The target is a MafI family immunity protein from Bacteroidota.

Target sequence: MKTLVNALLRLIEIAKILGLDDRDLENAKEFLMHNEFGLCFDTIITQMYEYDIEIDNDFYESISKIGERMNLKQESYSFMKELIRDESNVPKPVKDELARIIAGLIE

Starting antibody Fv, numbered sequentially along each chain: VH: QVQLVQSGAEVKKPGASVKVSCKASGYTFTFGDMHWVRQAPGQGLEWMGYINTNNGDTNYHQNFKDRVTMTRDTSISTAYMELSRLRSDDTAVYYCARNLWGSKRFYNLDPWGQGTTVTVSS VL: DIVMSQSPSSLSASVGDRVTITCKSSQSYSGELLLSKLVAWYQQKPGKSPKLLIYWASYRQSGVPDRFSGSGSGTDFTLTISSLQPEDFATYYCQQLALPLTFGQGTKLEIK

Structure prediction before any mutation:
């Protein structure tokens, strides 16, 4: 569905900004281009975990809402909680964009 | 409240080296990158490189990588930039500038140190 | 290296005027959102270090007055001062955010 495709394209941009490797981003985009939405999302979050990419609680809540919209079990993404750092510096533009993604998924 | 305080002005002869210090305060020093930017008299801004203050990894602009060394001492929250084999066209104000955002690829700089004037003359 | 071209190179204006400074990048990132907005703006007063005004094209840094705003995407970006004040006499630089970092040549703003 176009709304979920657009959300995942945006999430790929966000992952690049947060420092995910270009190879992983290309793999996620390849899954998305073949309508493998679950594999796209999973590639992003598992590789963020593998590289210990720091997030904050607001970021995790946004990821959780995307996972819920995709009908994923919480166990499929809850490991991301381990990336939450009290002093994480997730940029404001990234958090604002996540809020827009979630708003678009609800509408 | 966040401050970067740099070492004082230096006068050097061609062929010498200079080491500029940048002491950080008001934030956790290891949660960012320290960039170095120079400005020749009457000119614009020229990026030289950065150091990851947590792990010490560096990224130098190609034009400086043969002559620049960036280091840090986390115990005193201080970054250093050393430029060797100085030439007269290295005369400039040298700034340190912090990137604190969580992006590892895209860098805006805030705050900047007050600048250190380095004059290279025979 | 991405070349950042600012215009005008210098500008004279009166207190209260609306001022627009433009910046064009030689390349744009392939992205529709944040990747199209990878520009920051700095103010530098004579004898002082640069001060961050705007990041990510349009986000105002904390403590920067509301009269400063940024806009644009892709290759074309603008900094606007909506009502010029005497303390805005300075040189303004745009910067693209990817390595190697590059800055525009600067725009010197003089108050009449």
């Amino acid at each position: 569905m176009k709304t979920l495709v657009n959300a995942l394209l945006r999430l790929i941009e966000i992952a690049k900004i947060l420092g995910l490797d270009d190879r992983d981003l290309e793999n996620a985009k390849e899954f998305l281009m073949h309508n493998e939405f679950g594999l796209c999302f999973d590639t992003i979050i598992t590789q963020m975990y593998e590289y210990d990419i720091e997030i904050d609680n607001d970021f995790y809540e946004s990821i959780s809402k995307i996972g819920e919209r995709m009908n994923l079990k919480q166990e499929s993404y809850s490991f991301m909680k381990e990336l939450i750092r009290d002093e994480s510096n997730v940029p404001k533009p990234v958090k604002d964009e996540l809020a827009r993604i979630i708003a678009g998924l609800i509408e | 409240q966040v401050q970067l305080v740099q070492s004082g002005a230096e006068v050097k002869k061609p062929g010498a080296s200079v080491k500029v210090s940048c002491k950080a305060s008001g934030y956790t020093f290891t949660f960012g990158d320290m960039h170095w930017v120079r400005q020749a008299p009457g000119q614009g801004l020229e990026w030289m490189g950065y150091i990851n203050t947590n792990n010490g990894d560096t990224n130098y602009h190609q034009n400086f990588k043969d002559r620049v060394t960036m280091t840090r001492d986390t115990s005193i929250s201080t970054a250093y930039m050393e430029l060797s084999r100085l030439r007269s066209d290295d005369t400039a104000v040298y700034y340190c500038a912090r990137n604190l955002w969580g992006s590892k690829r895209f860098y805006n700089l805030d705050p900047w140190g007050q600048g250190t004037t380095v004059t290279v003359s025979s | 290296d991405i070349v950042m071209s600012q215009s005008p190179s210098s500008l004279s204006a009166s207190v209260g005027d609306r001022v627009t400074i433009t910046c064009k990048s030689s390349q744009s990132y392939s992205g529709e959102l944040l990747l199209s907005k990878l520009v920051a703006w700095y103010q530098q007063k004579p004898g002082k270090s640069p001060k961050l005004l705007i990041y990510w094209a349009s986000y105002r840094q904390s403590g920067v007055p509301d009269r400063f705003s940024g806009s644009g995407s892709g290759t074309d970006f603008t900094l606007t001062i909506s009502s010029l004040q005497p303390e805005d006499f300075a040189t303004y630089y745009c910067q693209q955010l990817a390595l190697p970092l590059t800055f525009g040549q600067g725009t010197k703003l003089e108050i009449k």

All structures and binding changes here are computed predictions, not laboratory measurements.

Against the starting design, heavy Lys104Leu with light Leu34Phe is predicted to make a far poorer binder. Heavy Lys104 forms a backbone hydrogen bond with target Ile17, while light Leu34 nestles among target Ile17, Pro93, Val94 and Glu97. The variant has no reliable placement on the target. A phenyl ring may crowd the leucine's site, but either mutation could be responsible.

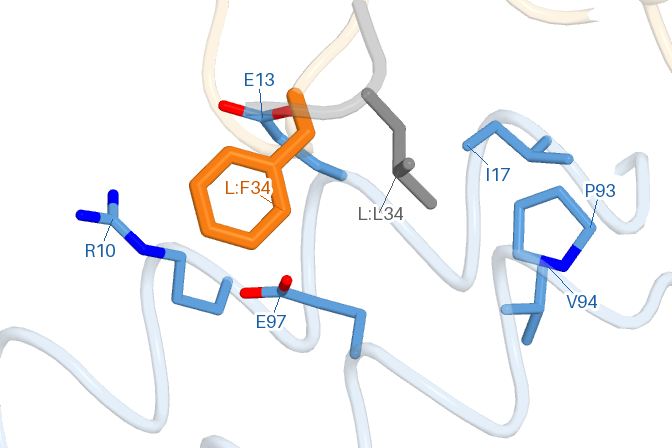
Light Leu34Phe overlaid on the earlier pose near target Ile17, Pro93 and Val94, with the old side chain gray, the new orange and target residues blue. Only one of the repeated predictions is pictured each time, with dashes for its possible hydrogen bonds; only those that persist from model to model count as bonds in the text.

Trial 2 pairs heavy Arg105Lys with light Tyr59Val. The predicted verdict is a large loss. Heavy Arg105 forms a salt bridge with target Asp22 and a hydrogen bond to the backbone of target Leu20. Light Tyr59 lies against target Lys92 and Pro93 and hydrogen bonds to Asp96. The new pose is uncertain. Lysine may not bridge both of arginine's partners, and valine lacks tyrosine's ring and hydroxyl.

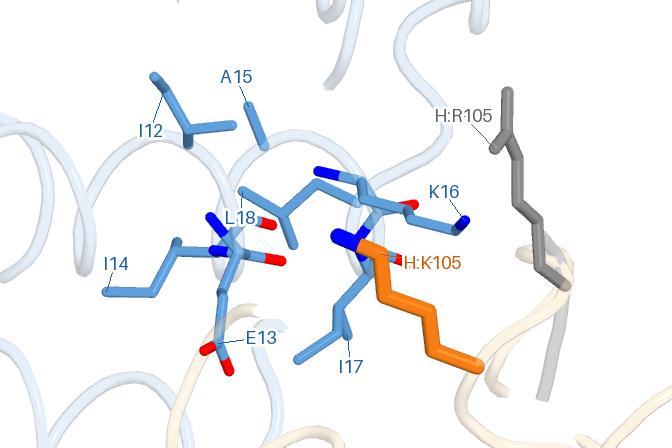
Heavy Arg105Lys overlaid on the earlier pose, near target Lys16 and Ile17.

Introduced together, heavy Phe31Leu and light Leu34Ile are expected to impair binding severely. Heavy Phe31 has no lasting target contact, whereas light Leu34 touches a largely hydrophobic patch. No dependable complex emerges. The patch may be sensitive to side-chain branching, though the pair does not isolate that effect.

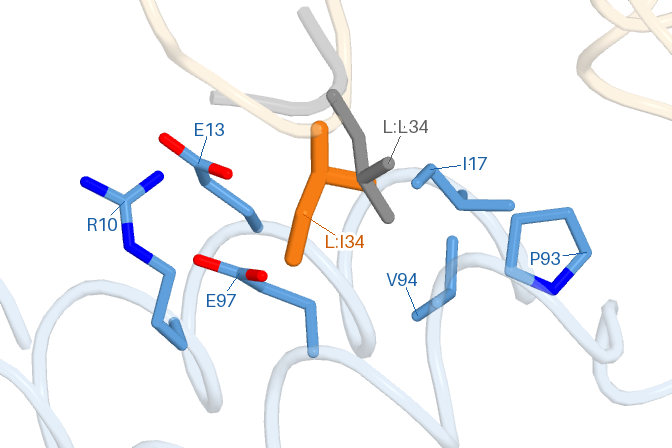
Light Leu34Ile beside target Ile17, Pro93 and Val94.

Against the running best, still the starting design, light Trp56Val is predicted to leave a much weaker binder. This CDR-L2 tryptophan spans target Ile17 and Pro93, and with valine the binder cannot be placed reliably. A small side chain probably cannot cover both residues.

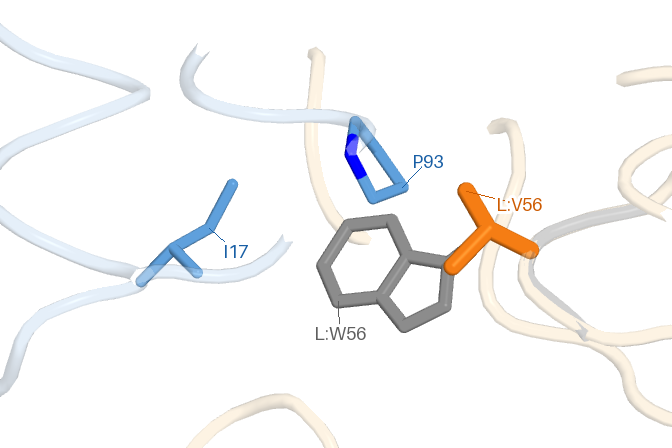
Light Trp56Val overlaid on the earlier pose, with target Ile17 and Pro93.

Trial 5 tests heavy Lys104Ile alone, and the computed verdict is a large loss. Besides its backbone bond, this CDR-H3 lysine rests on target Gly19. The variant's contacts are uncertain, but isoleucine branches close to the backbone and may distort the loop. The lost charge could also matter.

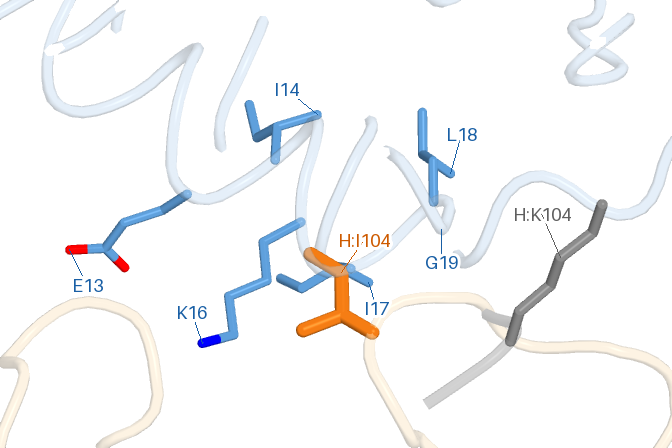
Heavy Lys104Ile overlaid on the earlier pose, near target Ile17, Leu18 and Gly19.

In combination, heavy Gly102Ser and light Glu32Ser sharply reduce predicted binding. Both original residues hydrogen bond through their backbones, heavy Gly102 to target Asn89 and light Glu32 to target Glu13. Serine could in principle keep both bonds, yet no convincing pose results. One possibility is that CDR-H3 needs glycine's conformational freedom.

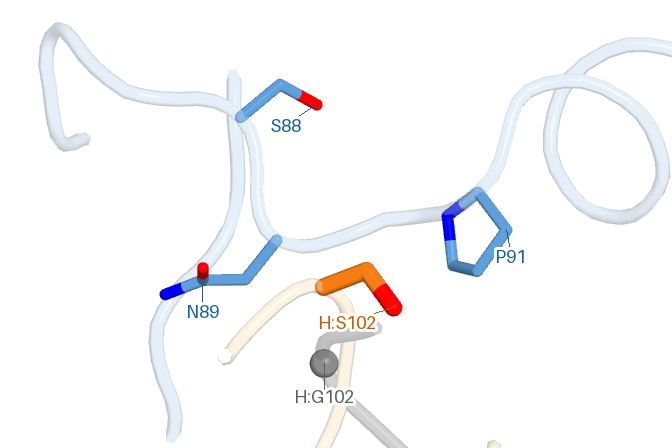
Heavy Gly102Ser beside target Ser88, Asn89 and Pro91.

Compared with the running best, light Leu33Arg is predicted to give a far poorer binder. The CDR-L1 leucine leans on target Arg10. The variant's position is unresolved, but repulsion between two neighboring arginines is a plausible cause.

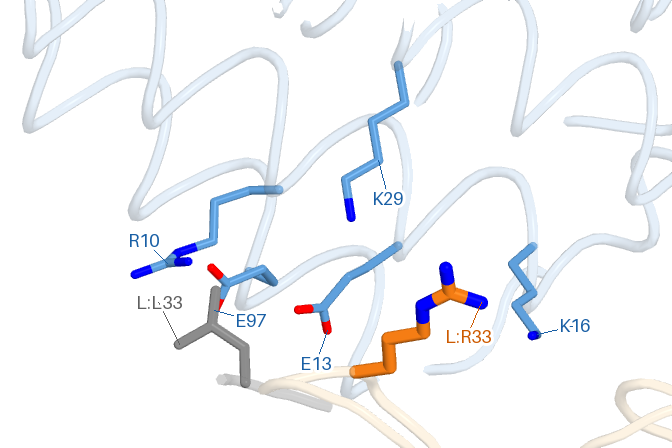
Light Leu33Arg overlaid on the earlier pose, near target Arg10 and Glu13.

Trial 8 combines heavy Phe31Ser and light Leu33Pro. The predicted verdict is a gain, and both mutations are carried forward. Heavy position 31 still has no stable contact, and proline keeps the packing against target Arg10. Light Leu34 adds contacts with target Glu13 and Ile14. However, heavy Lys104 and light Glu32 lose their backbone bonds, and the latter now sits near the like charge of target Glu13. Proline may stiffen CDR-L1 usefully, but these mixed changes do not clearly explain the gain.

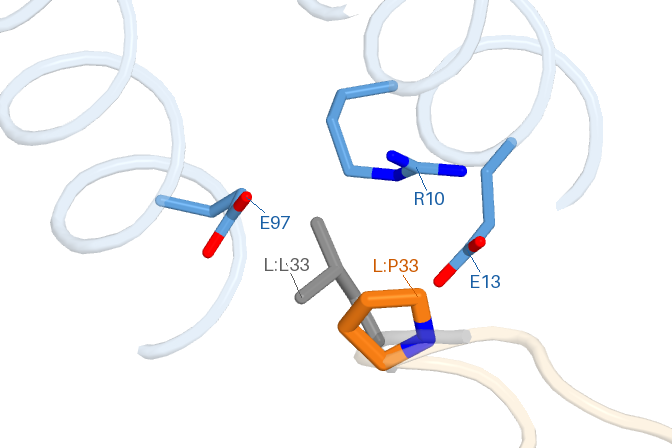
Light Leu33Pro with target Arg10, Glu13 and Glu97.

When introduced into this new running best, heavy Lys104Val and light Leu35Asp greatly impair modelled binding. Heavy Lys104 touches target Leu18, and light Leu35 lies along target Glu13, Lys16 and Ile17. The variant has no trustworthy pose. Aspartate would replace hydrophobic packing with a negative charge beside a glutamate, while valine repeats the branching of isoleucine at heavy 104.

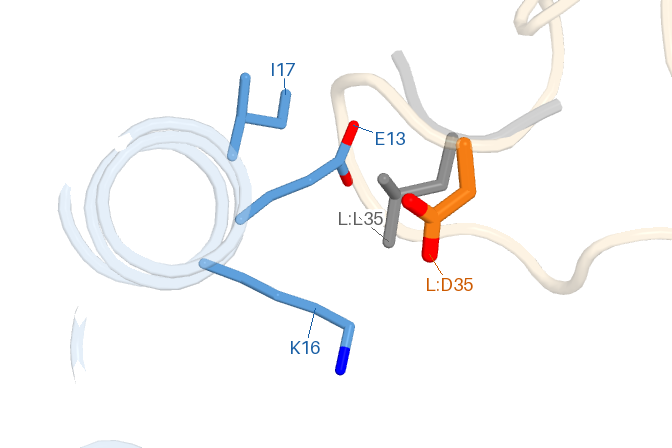
Light Leu35Asp overlaid on the earlier pose, with target Glu13, Lys16 and Ile17.

Against the running best, light Glu32His is predicted to weaken the binder greatly. Histidine removes the like-charge pairing with target Glu13 but only grazes that residue. The binder shifts, separating heavy Trp101 from target Pro91 and light Leu34 from target Ile14. The glutamate may help position the loop despite its apparently unfavorable charge.

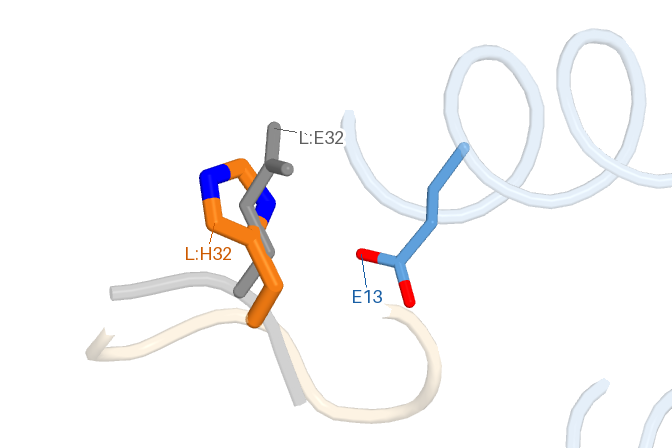
Light Glu32His beside target Glu13.

Trial 11 joins heavy Lys104Tyr to light Leu34Arg, for a large predicted loss. Heavy Lys104 contacts target Leu18, and light Leu34 meets target Glu13, Ile14, Ile17 and Glu97. Neither replacement can be located with confidence. Despite the nearby glutamates, arginine may be too long and polar to sit against the isoleucines, and the tyrosine may also contribute.

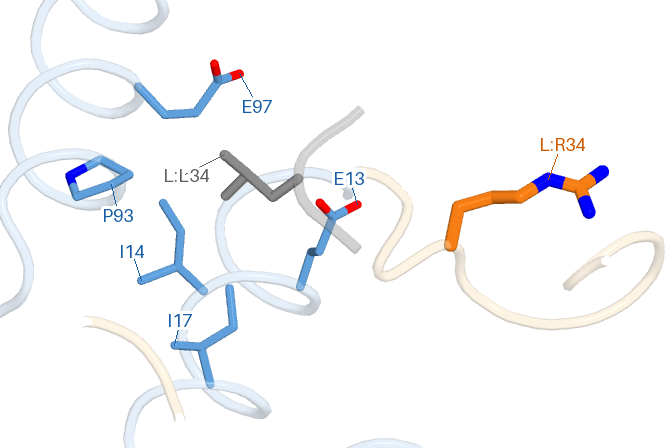
Light Leu34Arg overlaid on the earlier pose, near target Ile14, Ile17 and Glu97.

Added together, light Glu32Met and light Leu34Tyr are expected to damage binding badly. Methionine removes the charge near target Glu13, while tyrosine puts a bulky ring where leucine meets target Ile14 and Ile17. No clear binding arrangement appears. Crowding would fit the earlier phenylalanine result, although neither ring is tested alone.

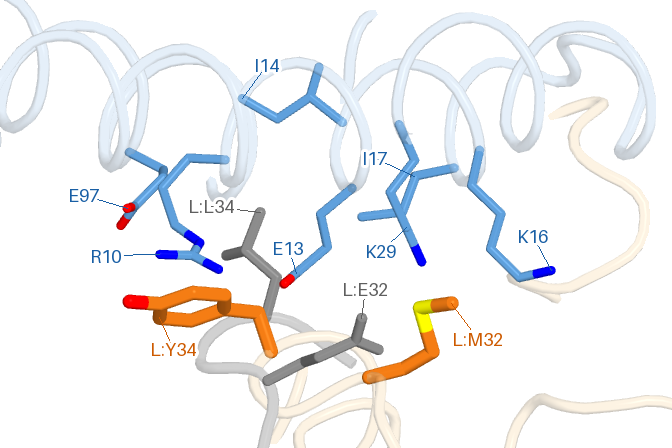
Light Leu34Tyr and Glu32Met overlaid on the earlier pose, near target Glu13, Ile14 and Ile17.

Relative to the running best, heavy Trp101Asp with light Pro33Asn is predicted to make a better binder, and both are kept. Aspartate still contacts target Pro91, so that contact needs no large ring. Asparagine stays against target Arg10 and adds a hydrogen bond from its backbone to target Glu13. Heavy Lys104 and light Glu32 recover their backbone bonds, and the like-charge pairing at Glu13 disappears, though light Leu34 gives up packing with target Glu13 and Ile14. Better backbone bonding may explain the gain, which belongs to the pair.

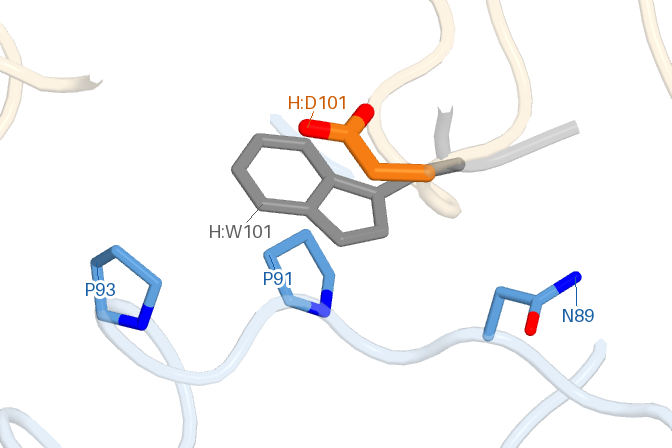
Heavy Trp101Asp with target Asn89, Pro91 and Pro93.

Trial 14 tests heavy Thr53Pro. The computed verdict is a gain, and the mutation joins the running best. Neither residue at this CDR-H2 position makes a steady target contact. Elsewhere, light Glu32 gains packing against target Arg10 and Glu13, and light Asn33 trades its contact with target Arg10 for a hydrogen bond to Glu97. The benefit is presumably indirect, perhaps through loop shape.

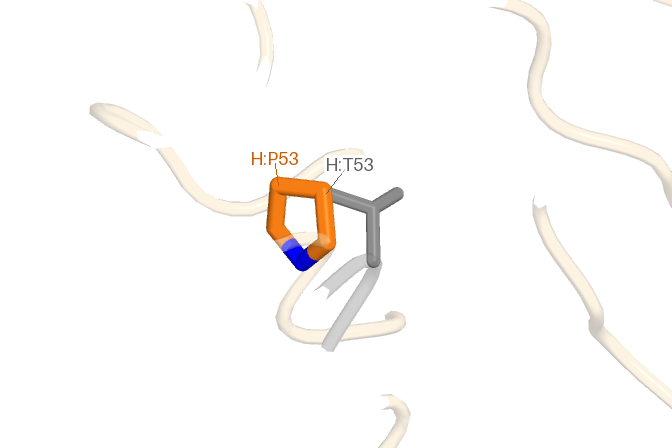
Heavy Thr53Pro, with no target residue close enough to draw.

When introduced into this binder, heavy Ser103Val and light Leu99Val strongly impair predicted binding. Heavy Ser103 only brushes target Ile17 and Pro91, whereas valine packs against both. Light position 99, in CDR-L3, has no persistent contact either way. The added packing comes with the loss of hydrogen bonds from heavy Thr28, Gly102 and Lys104 to target Glu87, Asn89 and Ile17, respectively. The larger side chain may push CDR-H3 out of register.

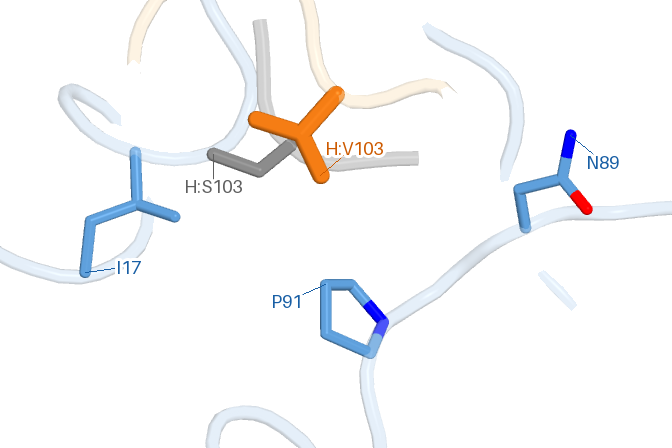
Heavy Ser103Val with target Ile17, Asn89 and Pro91.

Against the running best, heavy Ser103Phe with light Tyr59Phe is predicted to leave a far poorer binder. The first adds bulk where serine skims the target, and the second removes the hydroxyl suited to bonding with target Asp96. With no reliable pose, crowding and a lost hydrogen bond both remain possible causes.

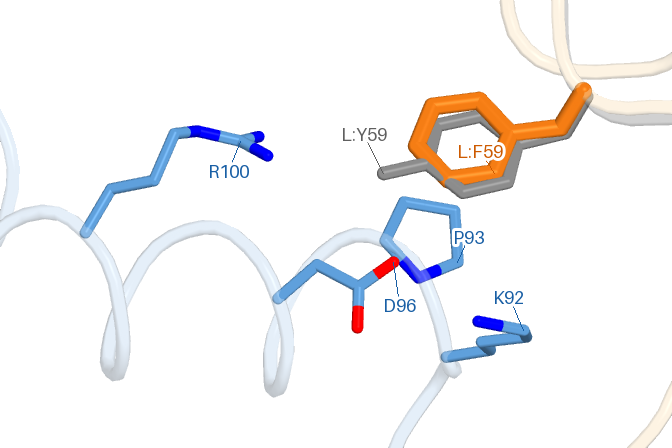
Light Tyr59Phe overlaid on the earlier pose, near target Lys92, Pro93 and Asp96.

Trial 17 combines heavy Leu100His and light Trp56Ile. The predicted verdict is a large loss. Heavy Leu100 bonds through its backbone to target Asn89, and light Trp56 covers target Ile17 and Pro93. The new contacts are uncertain. Isoleucine, like valine, may be too small to replace the indole, but histidine could share responsibility.

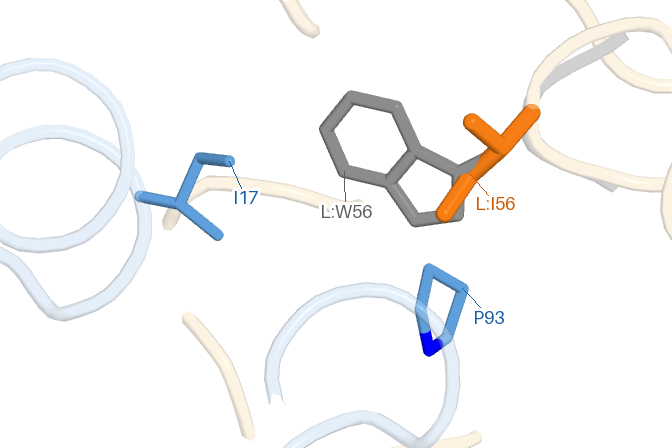
Light Trp56Ile overlaid on the earlier pose, with target Ile17 and Pro93.

The best design overall comes from trial 14 and carries heavy Phe31Ser, Thr53Pro and Trp101Asp, plus light Leu33Asn. It has a confidently modelled interface and is predicted to bind far better than the start.

Final sequence: VH: QVQLVQSGAEVKKPGASVKVSCKASGYTFTSGDMHWVRQAPGQGLEWMGYINPNNGDTNYHQNFKDRVTMTRDTSISTAYMELSRLRSDDTAVYYCARNLDGSKRFYNLDPWGQGTTVTVSS VL: DIVMSQSPSSLSASVGDRVTITCKSSQSYSGENLLSKLVAWYQQKPGKSPKLLIYWASYRQSGVPDRFSGSGSGTDFTLTISSLQPEDFATYYCQQLALPLTFGQGTKLEIK

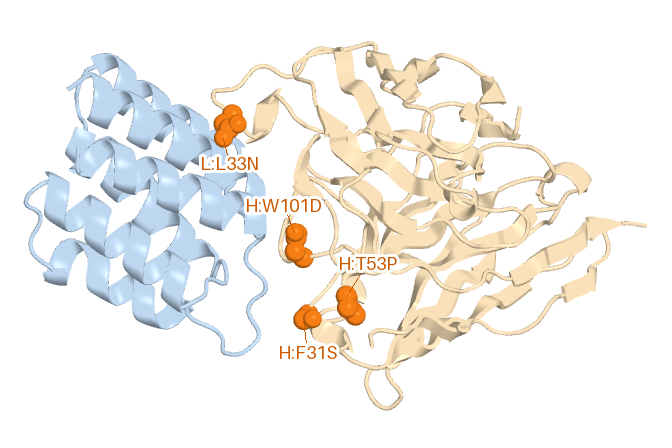
The final complex, with the target pale blue, the binder pale orange and side chains that differ from the start as orange spheres.

The predictions favor a binder that covers target Ile17 and Pro93 with well-fitted hydrophobic side chains: leucine at light 34 and tryptophan at light 56. Alongside them, light Leu35 lies against target Glu13 and Lys16, and light Tyr59 bonds to target Asp96. They also favor backbone hydrogen bonds, from light Glu32 and Asn33 to target Glu13, from heavy Leu100 and Gly102 to target Asn89, and from heavy Lys104 to target Ile17. Small residues at heavy 102 and 103 appear to suit that geometry, while heavy Arg105 supplies a salt bridge to target Asp22.

They disfavor arginine at light 33, histidine at light 32, a small aliphatic residue at light 56 and hydrophobic replacements for heavy Lys104. On the weaker evidence of paired mutations, they also argue against reshaping light Leu34, placing an acid at light 35 or enlarging heavy Ser103, where extra packing coincides with lost backbone bonds.